# Side-chain swaps in a minibinder for glycine cleavage system H protein

Target, a bacterial glycine cleavage system H protein: MAEVRDGLRYTRTHEWVRIEGDVAVVGVTDFAQSELGDITYLELPEPGTTVKQGDSMGVIESVKAASDIYAPVSGEVIEANTAVVDSPEVVNKSPYDDAWLVKIKLSAPEEVDRLMDAEAYRKFLAETAAMA

Starting binder, 76 residues: SYSYKYYKREFRAIRKLFYRLIKARNKKSKKIFKKYFRKAYKLYRIASKEHPKKLKDFKRQIKVMNILYGVMFKNQ

Folding the sequences together gives this model.
Amino acid sequence: MAEVRDGLRYTRTHEWVRIEGDVAVVGVTDFAQSELGDITYLELPEPGTTVKQGDSMGVIESVKAASDIYAPVSGEVIEANTAVVDSPEVVNKSPYDDAWLVKIKLSAPEEVDRLMDAEAYRKFLAETAAMA
Amino acid sequence: SYSYKYYKREFRAIRKLFYRLIKARNKKSKKIFKKYFRKAYKLYRIASKEHPKKLKDFKRQIKVMNILYGVMFKNQ
Repeated sequence: MAEVRDGLRYTRTHEWVRIEGDVAVVGVTDFAQSELGDITYLELPEPGTTVKQGDSMGVIESVKAASDIYAPVSGEVIEANTAVVDSPEVVNKSPYDDAWLVKIKLSAPEEVDRLMDAEAYRKFLAETAAMA
Repeated sequence: SYSYKYYKREFRAIRKLFYRLIKARNKKSKKIFKKYFRKAYKLYRIASKEHPKKLKDFKRQIKVMNILYGVMFKNQ
């Protein structure tokens, strides 16, 4: 079963968010990496890029599938994890810790309140599996 | 000479082809893979010469191609 960490916020497109003051740290969930399989390529926005909630801001690829990475919140990208871009397999090994992808300085903090908490995300995953 | 964006698109096309060839993984797809693996290295050499400030990005593309080569041909 995919790990879901308490204390994070989640999107329907399987991004997680950890809030650190006015900064959102963003990655993909354990469920997302398990569904994609072995990650071979990552493309992330450069620092200075402005994103809006729901925008495609990057690409994550495996042999099995390719997906966009969607911005969970609006703001300015202030950091991208170049270590993970250089070693994409870290996403499979450590999706919640080493494989954070970007940090976004929030421009619309209220958007965070509309994201799922861990319990809601677990229910979302369970419902998605039942419909399969 | 071509733009950096052109080379980025060409590498992406090769990655997409390799994903399909790995899914098929038969004699024909292995032959095609080897052909385009050589093309990827030629493209890397040309792109790196034309855009030396983007060398790190092109090295990442070749790193992916090497990983995919291992997936295609290396048995566990």

The site combines acidic side chains with small nonpolar surfaces. Binder helix 1 faces the target's strand residues Thr40, Tyr41, Glu43 and Glu61 and its loop from Ser62 to Lys64. Binder helix 3 also meets target Thr40 and Tyr41 and reaches Val85 and Asp86 on a target helix.

Every structure and binding outcome here is computed, and none is measured. Each mutant is compared with the parent sequence, meaning the best design so far.

## I67K

Problem: Ile67, on binder helix 3, only grazes target Thr40. What does a lysine do here?

Solution: Predicted binding is improved, and the swap is kept. Lys67 forms a salt bridge with target Glu89, apparently trading a marginal contact for a useful charge pair.

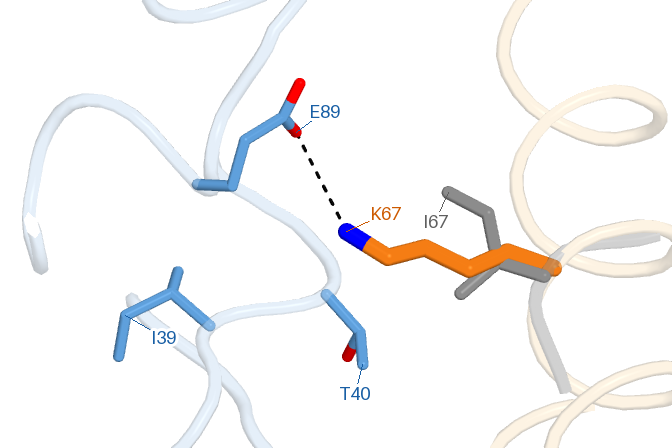
I67K near target Ile39, Thr40 and Glu89, with the old side chain in gray, the new one in orange and target residues in blue. In every panel, a dashed line is a polar contact in that particular model; the text counts only contacts that most of the models share.

## R60E

Problem: Arg60, on binder helix 3, rests against target Val85 and pairs with Asp86. What follows from reversing its charge?

Solution: The mutant scores far below the parent sequence, so Arg60 stays. Glu60 sits close to target Asp86, probably turning attraction into repulsion.

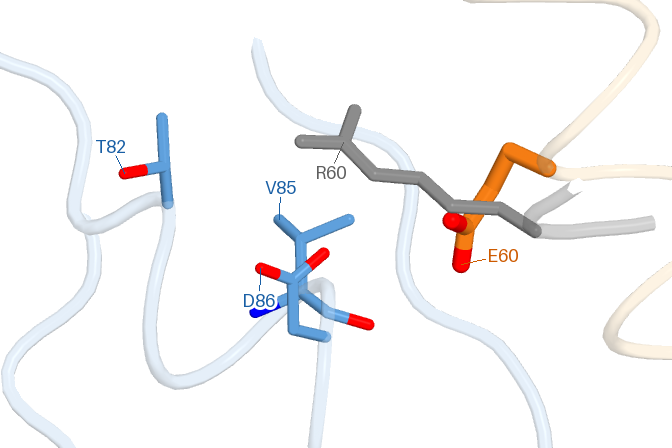
R60E with target Thr82, Val85 and Asp86.

## F33L

Problem: Phe33, on binder helix 2, has no lasting contact with the target. Does leucine make a difference?

Solution: The mutant is predicted to bind worse and is set aside. Leu33 makes no lasting contact either, so the interface offers no explanation.

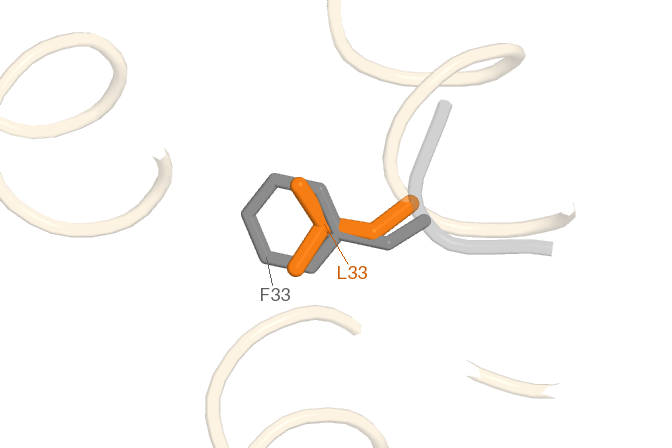
F33L, with no target residue near enough to draw.

## Y19W

Problem: Tyr19, on binder helix 1, hydrogen-bonds to target Thr40 and Glu61 and lies against Glu61, Ser62 and Val63. How does a larger aromatic ring fare?

Solution: Predicted binding is greatly reduced, and tyrosine stays. Trp19 contacts target Glu61, Lys64, Ala65 and Ala66 and bonds to the Ser62 backbone, but both original hydrogen bonds disappear. Binder Ile22 and Leu68 also lose their packing on target Val63 and Thr40, respectively. New salt bridges and packing elsewhere apparently cannot compensate.

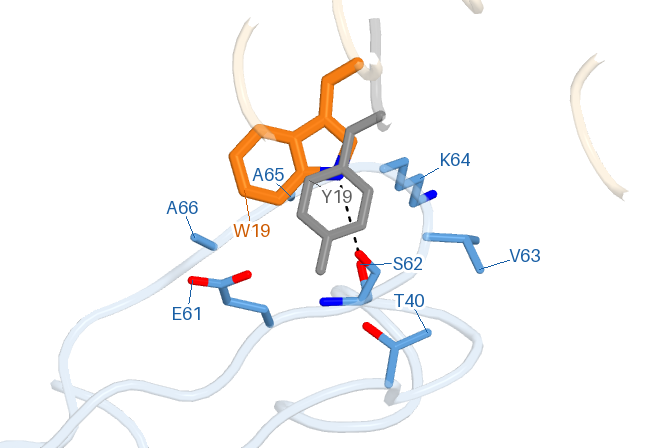
Y19W with target Thr40 and Glu61 through Ala66.

## Q61I

Problem: Gln61, on binder helix 3, leans on target Tyr41 and hydrogen-bonds to it. What if it becomes isoleucine?

Solution: The swap is expected to reduce affinity and is dropped. Ile61 only brushes target Tyr41, and its side chain cannot hydrogen-bond. That loss likely outweighs new contacts from binder Arg12 to target Val59 and Glu61.

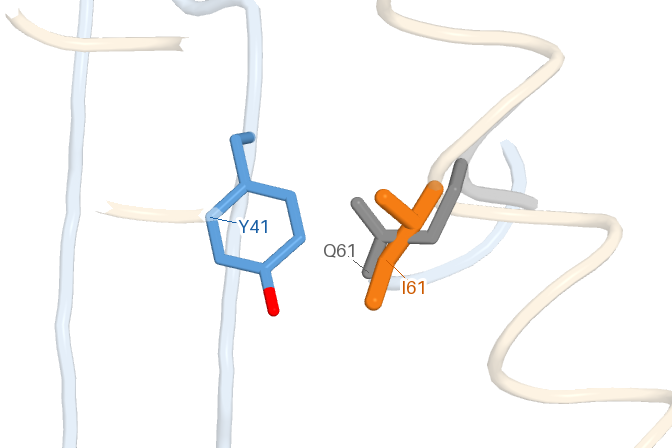
Q61I beside target Tyr41.

## Y19L

Problem: Binder Tyr19 combines loop packing with hydrogen bonds to target Thr40 and Glu61. How does a purely nonpolar leucine compare?

Solution: It scores far below the parent sequence and is discarded. Leu19 keeps only the contact with target Val63, and binder Ile22 and Leu68 again lose their packing. Together with the tryptophan result, this suggests that the site favors tyrosine's particular shape and hydroxyl.

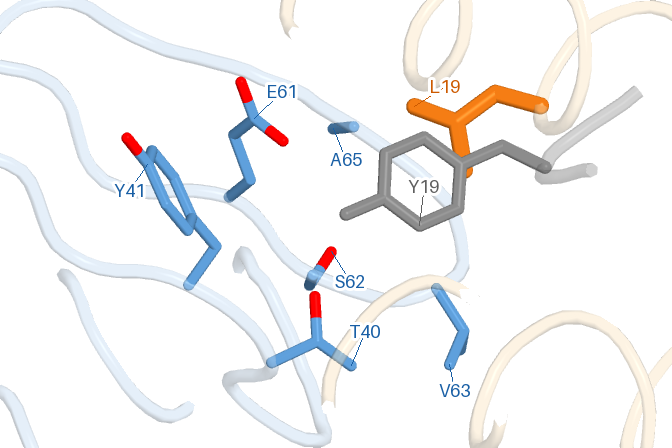
Y19L with target residues including Thr40, Glu61 and Val63.

## R15M

Problem: Arg15, on binder helix 1, lies against target Tyr41 and forms a salt bridge with Glu61. What happens with methionine, long but uncharged?

Solution: Predicted binding is sharply reduced, so arginine remains. The mutant cannot be placed reliably on the target. Losing the charge pair is a plausible cause.

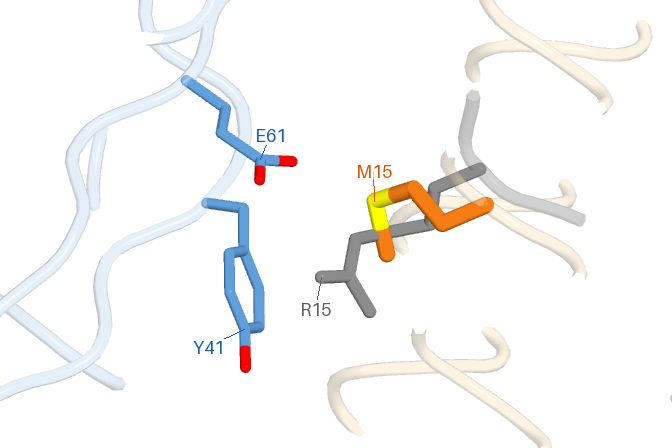
R15M with target Tyr41 and Glu61.

## R12D

Problem: Arg12, on binder helix 1, makes only glancing contact with target Glu61. What is the effect of aspartate?

Solution: The mutant is predicted to bind better and becomes the parent sequence. Asp12 lies near target Glu43, where like charges should repel, so the contacts do not explain the gain.

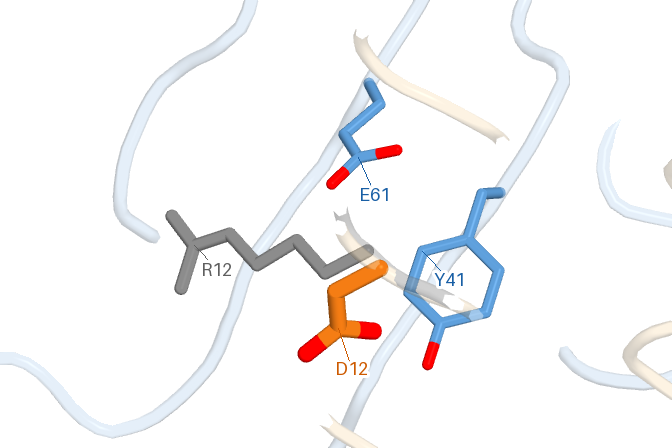
R12D with target Tyr41 and Glu61.

## L68P

Problem: Leu68, on binder helix 3, sits against target Thr40. How does proline fare there?

Solution: This mutant scores far below the parent sequence, and leucine is retained. No dependable bound arrangement emerges. Proline lacks the backbone amide hydrogen used in helical bonding, so it may distort the helix as well as remove leucine's packing.

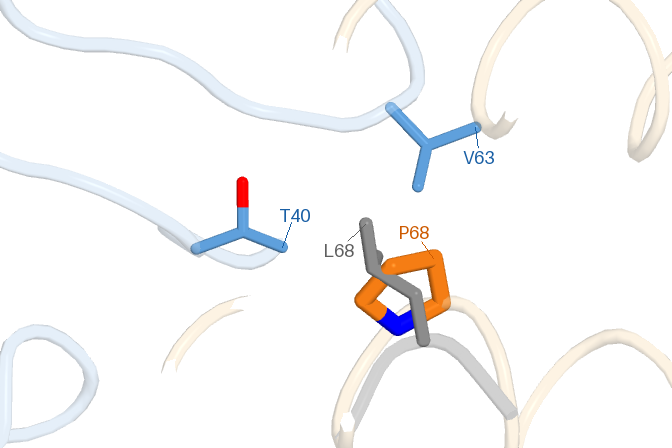
L68P laid onto the earlier design's pose, with target Thr40 and Val63.

## K23V

Problem: Lys23, on binder helix 1, lies along target Val63 and Lys64. What does a short, branched valine do?

Solution: Predicted binding is reduced, and the swap is not kept. Val23 scarcely reaches target Val63, suggesting that this position needs length.

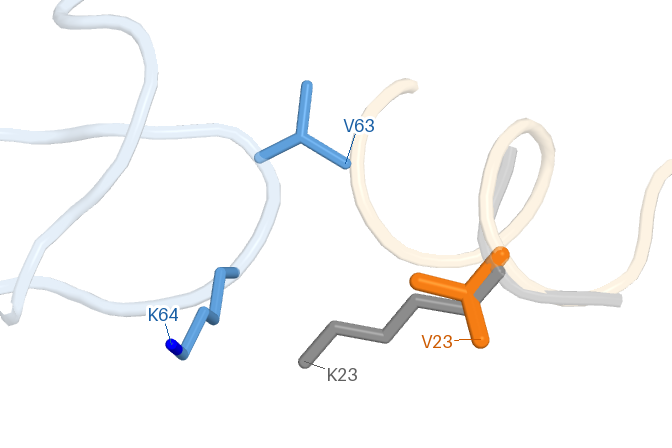
K23V with target Val63 and Lys64.

## K23R

Problem: Take the same binder Lys23, against target Val63 and Lys64. What about arginine?

Solution: This swap is expected to enhance affinity and is carried forward. Arg23 hydrogen-bonds to the backbone of target Val63. Its long side chain, tipped with several donors, probably reaches that backbone more readily than lysine, while valine has no such donor.

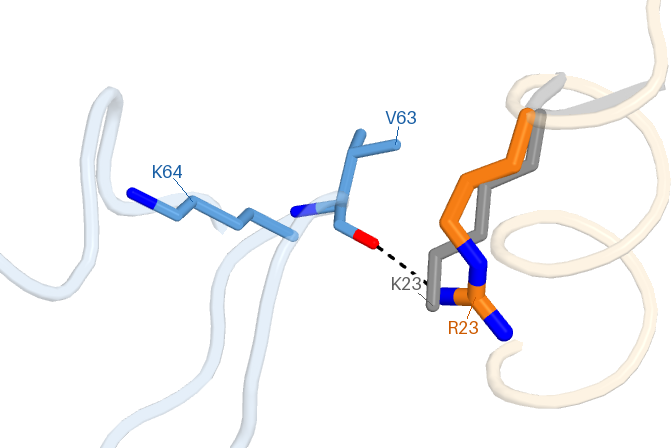
K23R with target Val63 and Lys64.

## Y19I/R23Y/R60Y/K63H

Problem: Binder Tyr19 bonds to target Thr40 and Glu61, and binder Arg60 pairs with target Asp86. Binder Arg23 and Lys63 bond to the target backbone at Val63 and Asp86, respectively. What happens when all four change?

Solution: The mutant is predicted to bind much worse and is rejected. Its position on the target is uncertain. Polar contacts on both helices are probably lost, but no single swap can be blamed.

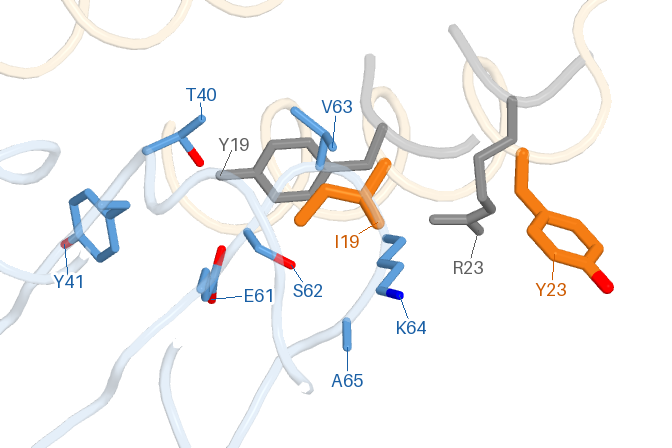
Y19I and R23Y with target residues including Thr40, Glu61, Val63 and Lys64.

## V64T

Problem: Val64, on binder helix 3, lightly touches target Thr40 and Tyr41. Does similarly shaped threonine change anything?

Solution: Predicted binding is reduced, so valine stays. Thr64 makes the same light contacts, which leaves the cause unclear. Its hydroxyl may be partly buried without a partner.

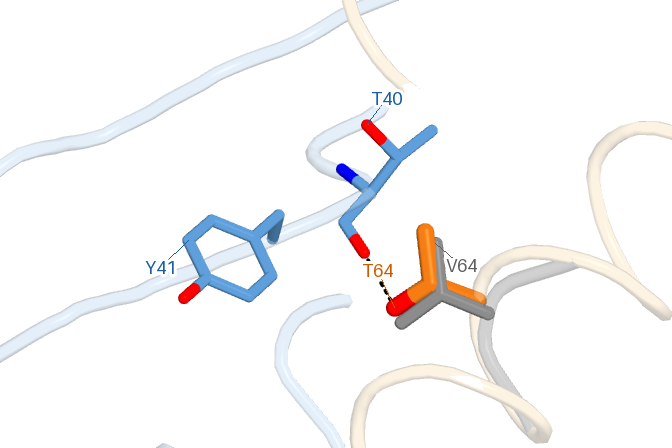
V64T with target Thr40 and Tyr41.

## Y19L in the current parent sequence

Problem: The binder now carries Asp12 and Arg23, and its Tyr19 still bonds to target Thr40 and Glu61. How does leucine fare in this setting?

Solution: The mutant scores far below the parent sequence and is dropped. This time no reliable complex is modelled, suggesting that the intervening swaps have not eased the dependence on tyrosine.

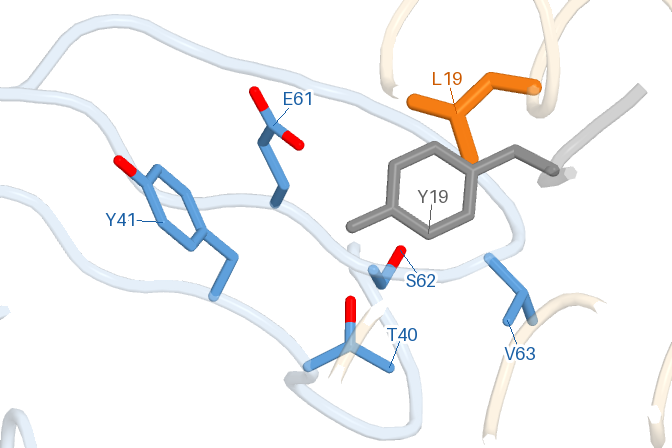
Y19L with target Thr40, Tyr41, Glu61, Ser62 and Val63.

## F33L/K56R/D57F/V71I

Problem: Binder Phe33 on helix 2 and Lys56, Asp57 and Val71 on helix 3 all lack persistent target contacts. What comes of swapping them together?

Solution: Predicted binding is improved, and all four swaps are kept. Arg56 rests on target Thr82 and forms a salt bridge with Asp86. Phe57 grazes target Tyr41 and Glu43, Ile71 brushes target Val63, and binder Gln61 gains packing against target Tyr41.

The new salt bridge is a tempting explanation, but nothing isolates it. F33L alone scores below an earlier parent sequence, so its presence here does not show that it helps.

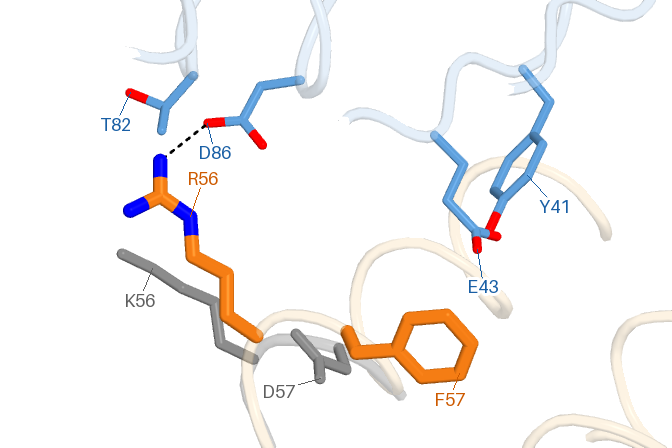
K56R and D57F with target Tyr41, Glu43, Thr82 and Asp86.

## E50D

Problem: Glu50, on binder helix 2, has no regular partner on the target. What does shortening it to aspartate do?

Solution: Predicted binding is essentially unchanged, and Glu50 stays. Asp50 keeps the charge and also lacks a partner, which likely explains the tie.

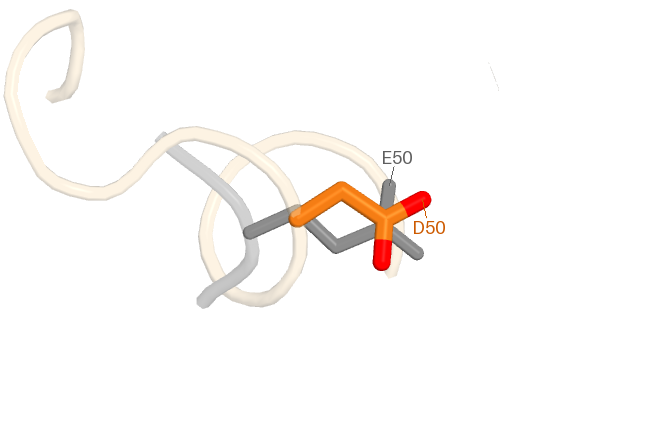
E50D, with no target residue near enough to draw.

## Y19L/R23S/F57M/V64E

Problem: Binder Tyr19 and Arg23 hold the target around Val63. Binder Phe57 skims target Tyr41 and Glu43, and binder Val64 skims target Thr40 and Tyr41. How do these four swaps fare together?

Solution: They are expected to reduce affinity greatly, and none is kept. No trustworthy binding geometry emerges. Y19L could be enough, given its results alone, but the other contributions cannot be separated.

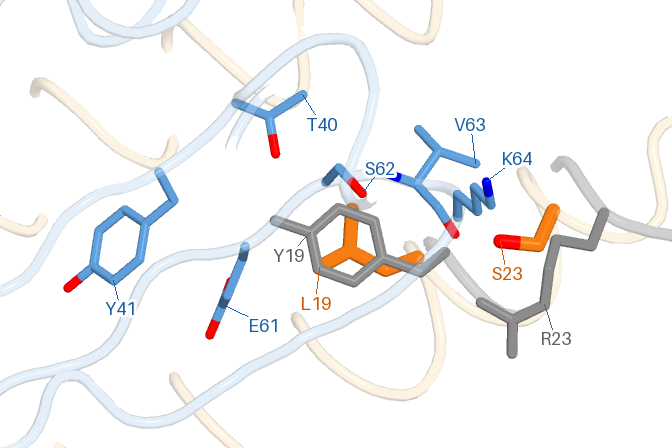
Y19L and R23S laid onto the earlier design's pose, with target residues including Thr40, Glu61, Val63 and Lys64.

## N66D

Problem: Asn66, on binder helix 3, makes no sustained target contact. Does a negative charge here matter?

Solution: The mutant scores about level with the parent sequence, which is retained. Asp66 also stays out of steady contact, so the target probably feels little of its charge.

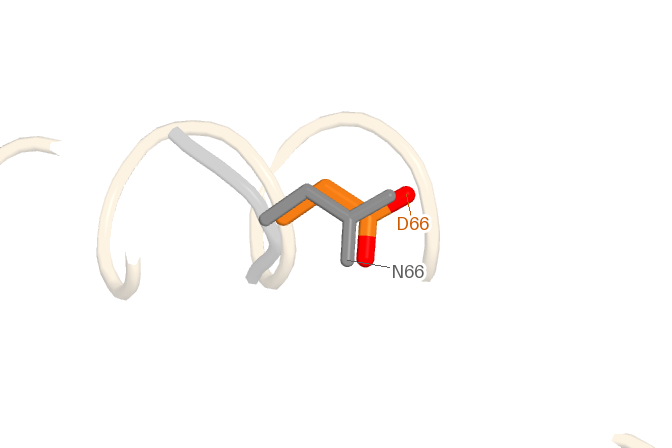
N66D, with no target residue near enough to draw.

## The resulting design

The best design carries R12D/K23R/F33L/K56R/D57F/I67K/V71I. It is predicted to bind far better than the starting binder, and its interface is modelled with confidence.

Final sequence: SYSYKYYKREFDAIRKLFYRLIRARNKKSKKILKKYFRKAYKLYRIASKEHPKKLRFFKRQIKVMNKLYGIMFKNQ

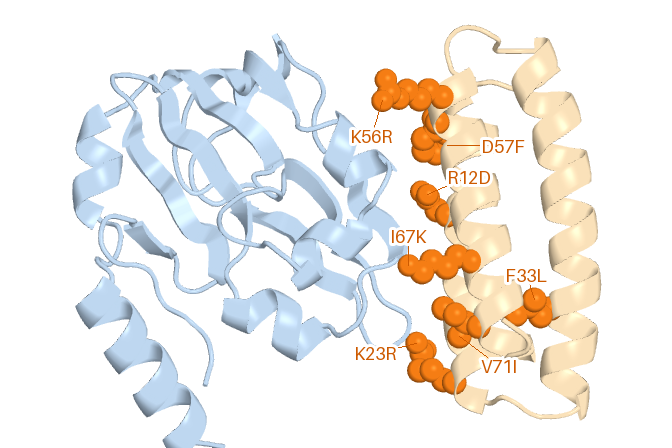
The whole final complex, with the target in pale blue, the binder in pale orange and side chains that differ from the start as orange spheres.

## What this target wants from a binder

On binder helix 1, the predictions favor tyrosine at 19, bonding to target Thr40 and Glu61 while lying against the neighboring loop. They favor arginine at 15, facing target Tyr41 and Glu61, and at 23, reaching the target's Val63 backbone. Aspartate is preferred to arginine at binder position 12, for unclear reasons. Binder Lys8 and Ile22 contact target Glu43 and Val63, respectively, though neither is tested.

On binder helix 3, the predictions favor positive side chains opposite target acids: Arg60 for Asp86 and Lys67 for Glu89. Binder Arg56 may help too, although it is tested only in combination. Glutamine at binder position 61 suits target Tyr41, and nonpolar binder Val64 and Leu68 suit the surface around target Thr40.

The predictions argue against replacing binder Tyr19 or Arg15 with hydrophobic residues, placing an acid at 60, shortening 23, removing the hydrogen bond at 61, making 64 polar or putting proline at 68.